# Reading an antibody interface on a streptococcal YCII-related protein

The target is a YCII-related domain-containing protein from Streptococcus, possibly one domain of it: MNDNAKKMAEKPIETNAFLISTQLKNVEISPEILEKEYEVSNRWHEEGLIENLFARVENDALGGGILVMRVKTLEEAEARMSELPLAPYFEKIDYEAIDKIY

The starting binder is an antibody Fv: VH: QVQLVESGGGVVQPGGSLRLSCAASGFVFDFSDMHWVRQVPGKGLEWVAIIEMQGGEKYYADSVQGRFTISRDNSKKTLFLRMNSLRAEDTAVYYCAKSLIFYKIFFYWGQGTLVTVSS VL: DIQMTQSPSTLSASVGDRVTITCRASQGISNKLAWYQQKPGKAPKLLIYKAKYLLSGVPSRFSGSGSGTEFTLTITSLQPEDFATYYCQQYYSLYTFGQGTKVEIK

Predicted starting complex, target first:
């Protein structure tokens, strides 16, 4: 077992981020709201709050998003997601606690 | 409060070169697709070029392919257009434009800078 | 390259008139069509996206329709501020504008 494997084996698994998946309601969302949404998520990425943002594709249209948020509790993740301009348009939000291995 | 301010226009001879700049503010520049669109005075609009976010792919209108180069400096929030082998038909007001990320439509425009190609 | 042809090139109308501008694509573009308004000395202003959806702040007298290759912009009761040049633009494959339609006072 090499030194890197030993370090990983000694580190406890804990909640360090959330994988967040969203589904949008099937309604037309204005370009202005989408622009505000992407400005918030882009700022979150610059600040290190999120690592990735993926657009879900459903029938060649925007279906929602997938992102990794660096917060330690579900309450923090939910609070941040409620700040989004798209918050009224989410049909469903799934949260999964994760730990980044490397 | 998105602002796009073009500069670098002027008078140049046929076959000459010019570089346009567009200073951007009020949005996260690194994650925005940026465009140049031109308009011959008193005439219609022509899309010229796109550079995708984060220094991504570049695409050009057939009329400028091989002569113009779009580029960006994300640290300075600046878009560029290098124009080589200029022709009389390149005479136009050149607009810097930001498309909306999802729809690729031109919601934000600068005021334009005039390029005149004449002897 | 997808070509966009507008008609008419110039349209004379009076306040209160119903005006219709047509835009034809050289191939199918689905609903990937936008309409812009431009006044002299100013940059274009986006009015309509996806052929029929109005941007916020655009008066309801403007409407768009069509899909595929034929599209229309309609102003149901022309106002003094509507005298301008109108452009269609496809965004299905890269970007192409129509040549414009100037709406003038009769």
């Amino acid at each position: 077992m090499n030194d890197n494997a030993k370090k990983m084996a000694e580190k406890p698994i804990e909640t360090n981020a959330f994988l967040i998946s969203t589904q949008l309601k099937n309604v037309e969302i204005s370009p202005e709201i989408l622009e505000k949404e992407y400005e918030v998520s882009n700022r979150w990425h610059e600040e290190g709050l999120i690592e990735n943002l993926f657009a879900r594709v459903e029938n060649d249209a925007l279906g929602g998003g997938i992102l990794v948020m660096r917060v330690k509790t579900l309450e923090e993740a939910e609070a941040r997601m409620s700040e989004l301009p798209l918050a009224p348009y989410f049909e469903k939000i799934d949260y999964e606690a994760i730990d980044k291995i490397y | 409060q998105v602002q796009l301010v073009e500069s670098g226009g002027g008078v140049v001879q046929p076959g000459g070169s010019l570089r346009l700049s567009c200073a951007a503010s009020g949005f996260v520049f690194d994650f925005s697709d940026m465009h140049w669109v031109r308009q011959v005075p008193g005439k219609g609009l022509e899309w010229v070029a796109i550079i995708e976010m984060q220094g991504g792919e570049k695409y050009y209108a057939d009329s400028v392919q091989g002569r113009f180069t779009i580029s960006r400096d994300n640290s300075k929030k600046t878009l560029f257009l290098r124009m080589n082998s200029l022709r009389a038909e390149d005479t136009a007001v050149y607009y810097c434009a930001k498309s909306l990320i999802f729809y690729k439509i031109f919601f934000y425009w600068g005021q334009g800078t005039l390029v005149t190609v004449s002897s | 390259d997808i070509q966009m042809t507008q008609s008419p090139s110039t349209l004379s109308a009076s306040v209160g008139d119903r005006v219709t501008i047509t835009c034809r694509a050289s191939q199918g573009i689905s609903n990937k069509l936008a309409w812009y308004q431009q006044k002299p000395g100013k940059a274009p202003k986006l009015l309509i996206y996806k052929a029929k959806y109005l941007l916020s702040g655009v008066p309801s007298r403007f409407s768009g329709s069509g899909s595929g290759t034929e599209f229309t912009l309609t102003i149901t009761s022309l106002q003094p501020e509507d005298f301008a040049t109108y452009y269609c633009q496809q965004y299905y494959s890269l970007y192409t504008f129509g040549q414009g339609t100037k709406v003038e006072i009769k």

The site centres on a target helix bearing P31, E32, L34, E35, Y38, E39 and N42. Beside it lie the loop residues E28, I29, S30 and D60, and the strand residues A55, V57, A61 and L62. The surface therefore mixes acidic groups with nonpolar patches.

Binder residues are marked VH or VL and numbered sequentially along each chain, while unmarked residues belong to the target. Each candidate is built on the best design so far, the incumbent, and compared with it. All structures and binding effects are predictions from computer models, with nothing measured.

## VH D30H/F31L

How would binding shift if the binder took on VH D30H/F31L?

Prediction: It would probably strengthen.

In CDR-H1, VH D30 sits near the target's E46, pairing two negative charges. Histidine removes that pairing and just grazes N42. VH L31 keeps the phenylalanine's contact with N42 and adds Y38. Nearby, VH F102 gains A55, while VH V28 loses its backbone hydrogen bond to E39 and VL L55 eases off P31.

Charge relief and better packing are both plausible causes, but they arrive together. This candidate becomes the incumbent.

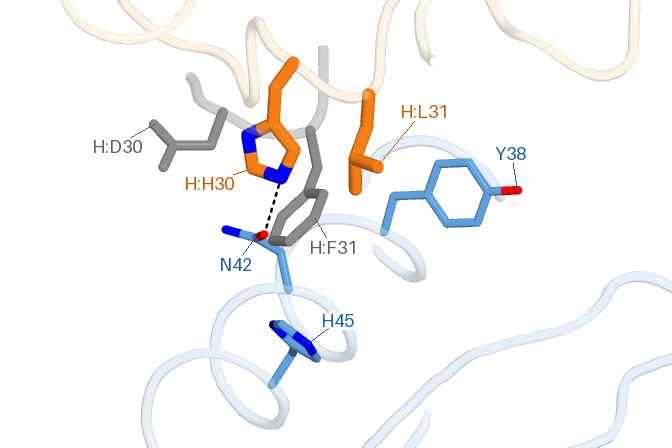
VH D30H/F31L near the target's Y38, N42 and H45, with old side chains in gray, new ones in orange and target residues in blue. Only one of the repeated predictions is pictured each time, with dashes for its possible hydrogen bonds; some don't hold up in repeat predictions, and the text doesn't count them.

## VH F102E

How does VH F102E alter recognition of the target?

Prediction: Recognition is essentially unchanged.

VH F102, in CDR-H3, rests against Y38, A55 and L62. Glutamate gives up A55 and L62 but stays against Y38 and hydrogen-bonds to it. The new polar contact may offset the lost nonpolar ones. The incumbent keeps its phenylalanine.

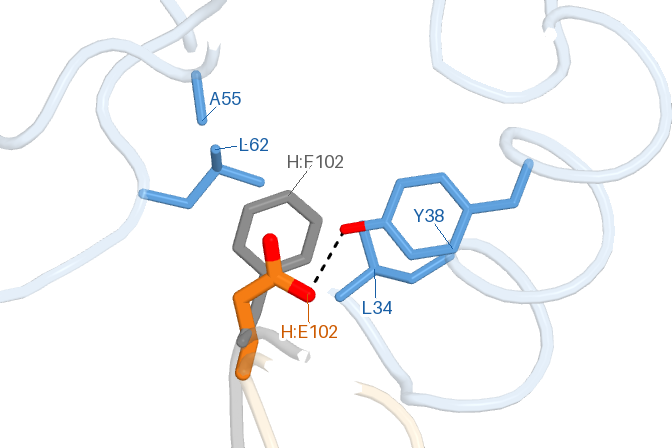
VH F102E with the target's L34, Y38, A55 and L62.

## VL K32R

Is VL K32R good or bad news for binding?

Prediction: Neither, to any clear degree.

This CDR-L1 substitution preserves the positive charge, and neither side chain holds a steady target contact here. With little to gain or lose, lysine stays.

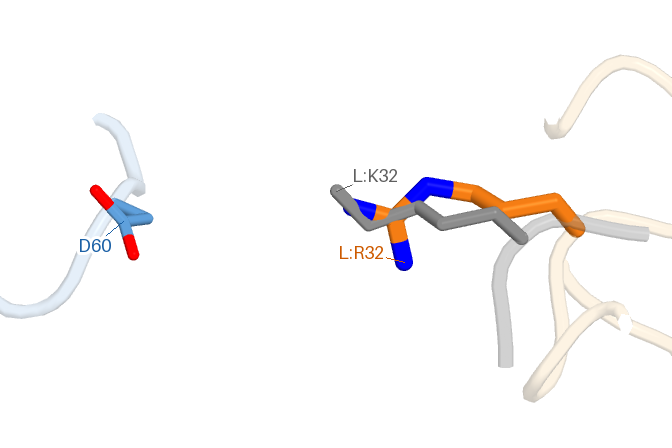
VL K32R and the target's D60.

## VH H30N

In what direction, if any, would VH H30N move binding?

Prediction: It stays about where it is.

The histidine only brushes N42, and asparagine makes no lasting contact, although VL L55 settles against E32. Histidine itself thus seems dispensable. If this position contributed to the earlier gain, removing the acid is the likelier reason. The incumbent stands.

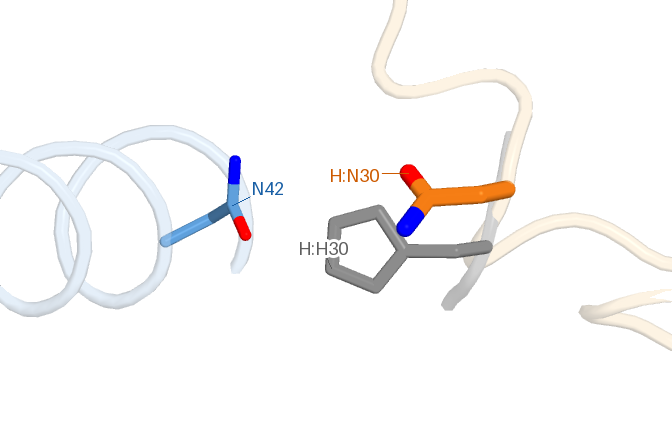
VH H30N beside the target's N42.

## VH H30S/F102W and VL Y49L

Would VH H30S/F102W with VL Y49L help or hurt the interaction?

Prediction: They would hurt it badly.

The model finds no reliable way to dock this candidate, so only the old contacts offer clues. VL Y49, a framework residue, hydrogen-bonds to E28 and lies against E28 and P31. Leucine cannot supply that bond. Tryptophan may also be too bulky for the space VH F102 fills near Y38, A55 and L62, while VH H30 has little contact to lose. No single cause is isolated, and the set is dropped.

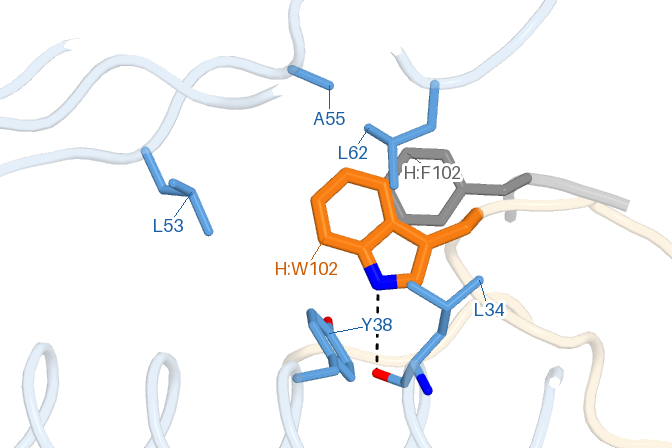
VH F102W with the target's L34, Y38, L53, A55 and L62.

## VH I101V and VL Y49M/Y53I

Is VH I101V with VL Y49M/Y53I likely to make the binder stickier?

Prediction: No, likely far less sticky.

Again, no trustworthy bound arrangement emerges. Valine shortens VH I101, which leans on Y38, and the other substitutions remove the tyrosines that flank E28, including VL Y53 in CDR-L2. Both undockable candidates put a nonpolar side chain at VL 49. That casts suspicion on losing a polar partner for E28, though other substitutions accompany it each time. The incumbent remains.

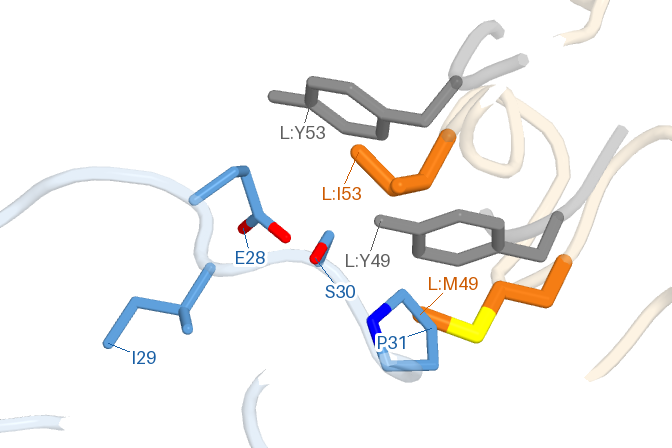
VL Y49M/Y53I beside the target's E28, I29, S30 and P31.

## VH L100M/I101K and VL L55M

What would happen to binding with VH L100M/I101K and VL L55M?

Prediction: It would probably tighten.

In CDR-H3, VH L100 touches P31 and E35, whereas the more flexible methionine touches L34 and E35. VH K101 meets Y38 more lightly than isoleucine does. In CDR-L2, VL M55 skims both P31 and E32, where leucine skims only E32.

There are losses too: VH L31 leaves N42, VH F107 leaves E32, and VH Y103 loses its hydrogen bond to E28. The contacts do not readily explain the gain. Added positive charge may suit this acidic surface, though the lysine forms no salt bridge. All three substitutions enter the incumbent.

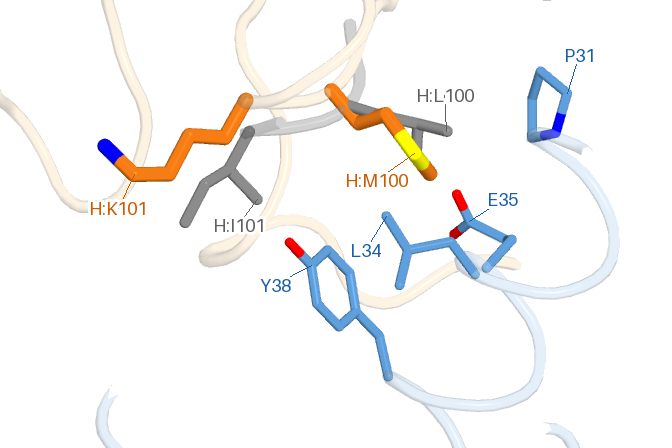
VH L100M/I101K against the target's P31, L34, E35 and Y38.

## VL S93R

What does VL S93R do to recognition of the target?

Prediction: Recognition stays much the same.

Neither serine nor arginine at this CDR-L3 position engages the target steadily. Extra positive charge seems to offer little this far from the site, and serine is retained.

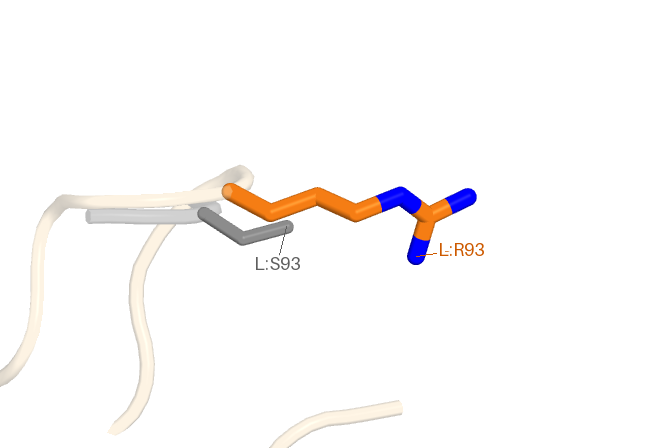
VL S93R, with no target residue close enough to draw.

## VL M55H

Would VL M55H be good or bad news for binding?

Prediction: It is bad news.

Histidine replaces the methionine's light touch on P31 and E32 with a hydrogen bond to E32. VH M100 gains P31, but VL Y49 no longer presses against E28. An exposed hydrogen bond competes with water, so it may be worth less than the packing it disturbs. Methionine stays.

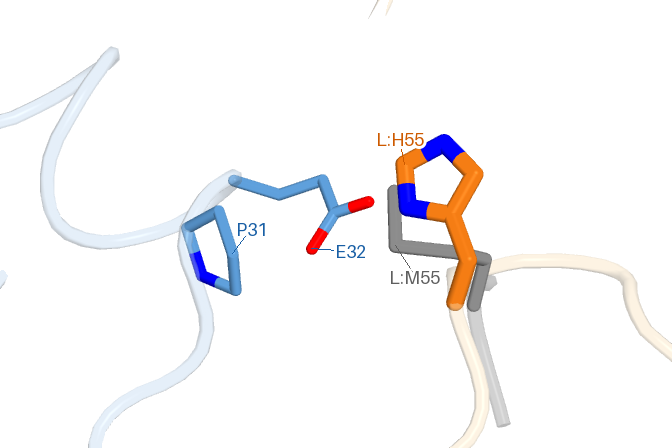
VL M55H next to the target's P31 and E32.

## VH F102Y and VL Y49R/S56Q

Which way, if any, would VH F102Y with VL Y49R/S56Q move binding?

Prediction: It holds roughly level.

VH Y102 covers A55 and L62 as phenylalanine does. VL R49 preserves the packing on E28 and P31 and exchanges the hydrogen bond to E28 for a salt bridge. In CDR-L2, VL S56 lies against E32 with a backbone hydrogen bond, while glutamine hardly reaches it.

Gains and losses may cancel. Still, VL 49 can do without tyrosine here, consistent with a need for a sizeable side chain that can bond to E28. The incumbent is unchanged.

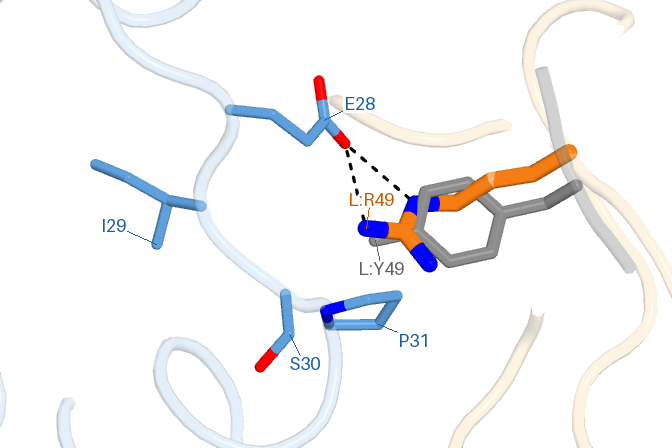
VL Y49R with the target's E28, I29, S30 and P31.

## VH F106L

Would VH F106L help or hurt the interaction?

Prediction: It would help.

Neither residue at this CDR-H3 position has a stable target contact, so the interface offers no direct explanation. The smaller side chain might let the loop settle more favorably, but that is conjecture. Leucine joins the incumbent.

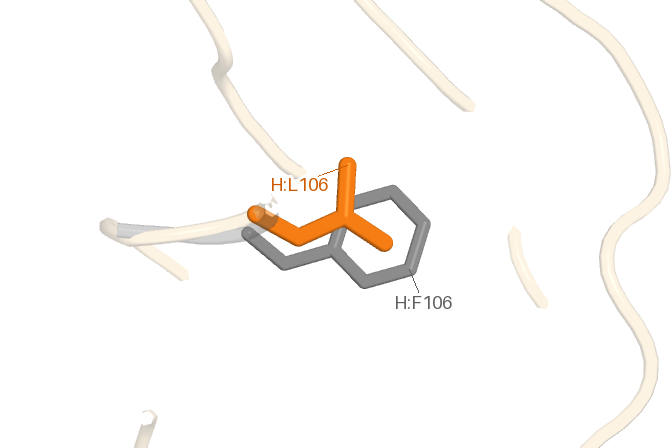
VH F106L, with no target residue near enough to show.

## VH F27H/Y108R and VL K50N

Is the binder likely to be stickier with VH F27H/Y108R and VL K50N?

Prediction: No, likely about the same.

In CDR-H1, VH F27 grazes E35, whereas histidine makes a backbone hydrogen bond to N42. In CDR-H3, VH R108 turns the tyrosine's faint contact with E35 into packing and a salt bridge. VH V28 also gains Y38, and VH F107 gains E35.

In CDR-L2, however, VL K50N surrenders a salt bridge and most of its contact with E28. Gains along the helix may simply pay for that loss. None of the three is kept.

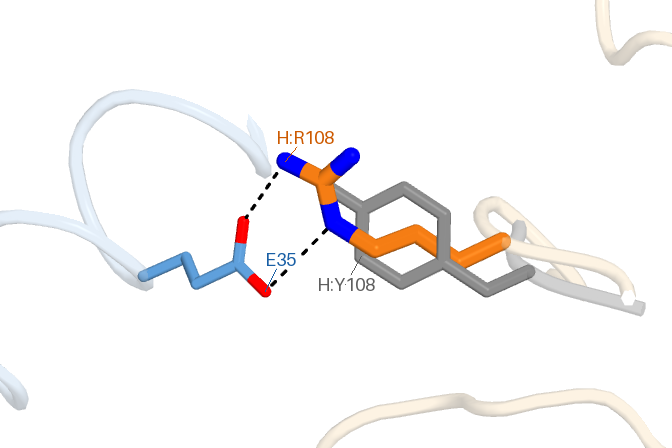
VH Y108R beside the target's E35.

## VH F102E/Y103T

How would binding respond to VH F102E/Y103T?

Prediction: It would likely weaken sharply.

In this incumbent, VH F102 covers A55, V57, A61 and L62. Its CDR-H3 neighbor VH Y103 lies across S30, P31 and L34 and hydrogen-bonds to the backbone of I29. Glutamate retains only L62 from that patch, while packing and bonding with Y38. The short threonine keeps only P31. Renewed contacts from VH L31 to N42 and VH F107 to E32 do not make up the difference.

VH F102E alone was neutral earlier, which points toward the loss of tyrosine or of both rings together. The incumbent has changed since then, so the glutamate could also cost more now. The pair is discarded.

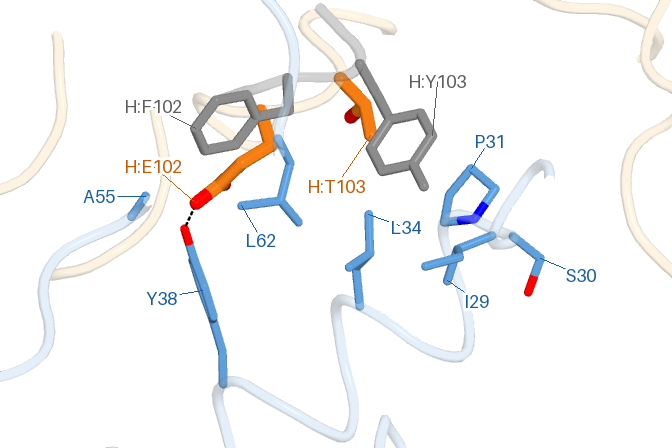
VH F102E/Y103T with the target's I29, S30, P31, L34, Y38, A55 and L62.

## VH I105F

How does VH I105F affect recognition of the target?

Prediction: Recognition improves.

Isoleucine at this CDR-H3 position scarcely reaches P31, while phenylalanine sits firmly against it. Aromatic faces pair well with proline rings, which plausibly explains the gain. VH V28 also acquires a backbone hydrogen bond to E35. The substitution is carried forward.

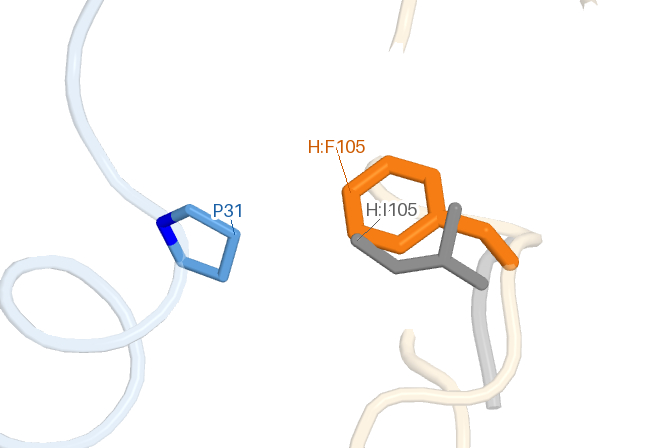
VH I105F against the target's P31.

## VH Q54G/G55P and VL S93R

Is VH Q54G/G55P with VL S93R good or bad news for binding?

Prediction: Neither, really.

Glycine and proline can reshape a backbone, but these CDR-H2 positions make no steady target contact before or after, and neither does VL 93. VH V28 picks up Y38 without evident benefit. The incumbent holds.

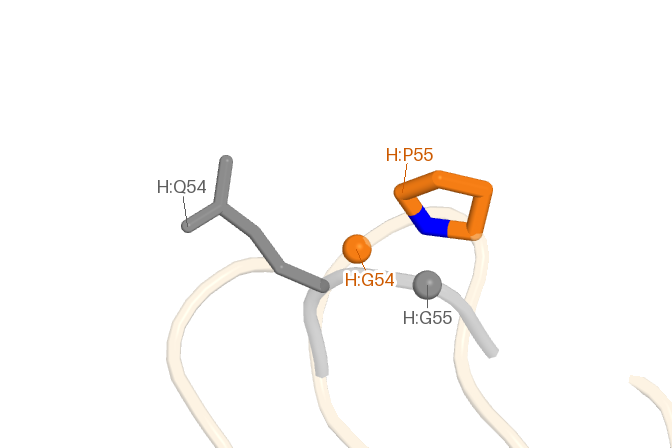
VH Q54G/G55P, with no target residue within drawing range.

## What this target wants

The best design carries VH D30H/F31L/L100M/I101K/I105F/F106L and VL L55M. Its interface is modelled with confidence, and it is predicted to bind far better than the starting antibody.

Its sequence is: VH: QVQLVESGGGVVQPGGSLRLSCAASGFVFHLSDMHWVRQVPGKGLEWVAIIEMQGGEKYYADSVQGRFTISRDNSKKTLFLRMNSLRAEDTAVYYCAKSMKFYKFLFYWGQGTLVTVSS VL: DIQMTQSPSTLSASVGDRVTITCRASQGISNKLAWYQQKPGKAPKLLIYKAKYLMSGVPSRFSGSGSGTEFTLTITSLQPEDFATYYCQQYYSLYTFGQGTKVEIK

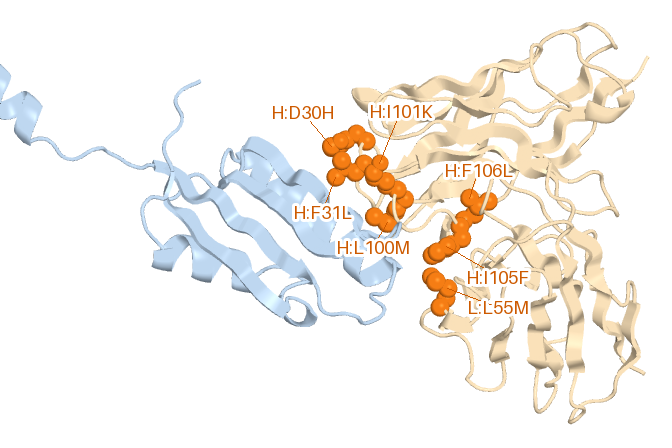
The final complex, with the target in pale blue, the binder in pale orange and side chains that differ from the start as orange spheres.

The predictions favor a nonpolar core built largely from CDR-H3. The target's P31 is surrounded by aromatic rings from VH Y103, VH F105, VH F107 and VL Y49, together with VL M55. VH Y103 also reaches L34 and the I29 backbone. VH M100 covers L34 and Y38, with VH L31 also on Y38. VH F102 spans the strand patch, though this position tolerates tyrosine and, in an earlier setting, glutamate. Behind these contacts, leucine is preferred to phenylalanine at VH 106.

Around that core, the models favor hydrogen-bond donors and positive charges facing the acids. VL Y49, VL K50 and VL Y53 gather at E28, VH K98 pairs with E35, and in the final model VL K32 pairs with D60. A non-acidic residue seems to suit VH 30, where histidine ends up bonded to N42.

The predictions argue against stripping both rings from VH 102 and VH 103, and against histidine at VL 55. More tentatively, they warn against a purely nonpolar residue at VL 49. Adding charge away from the site shows no benefit, and a new hydrogen bond or salt bridge may bring no predicted gain when existing contacts are lost along the way.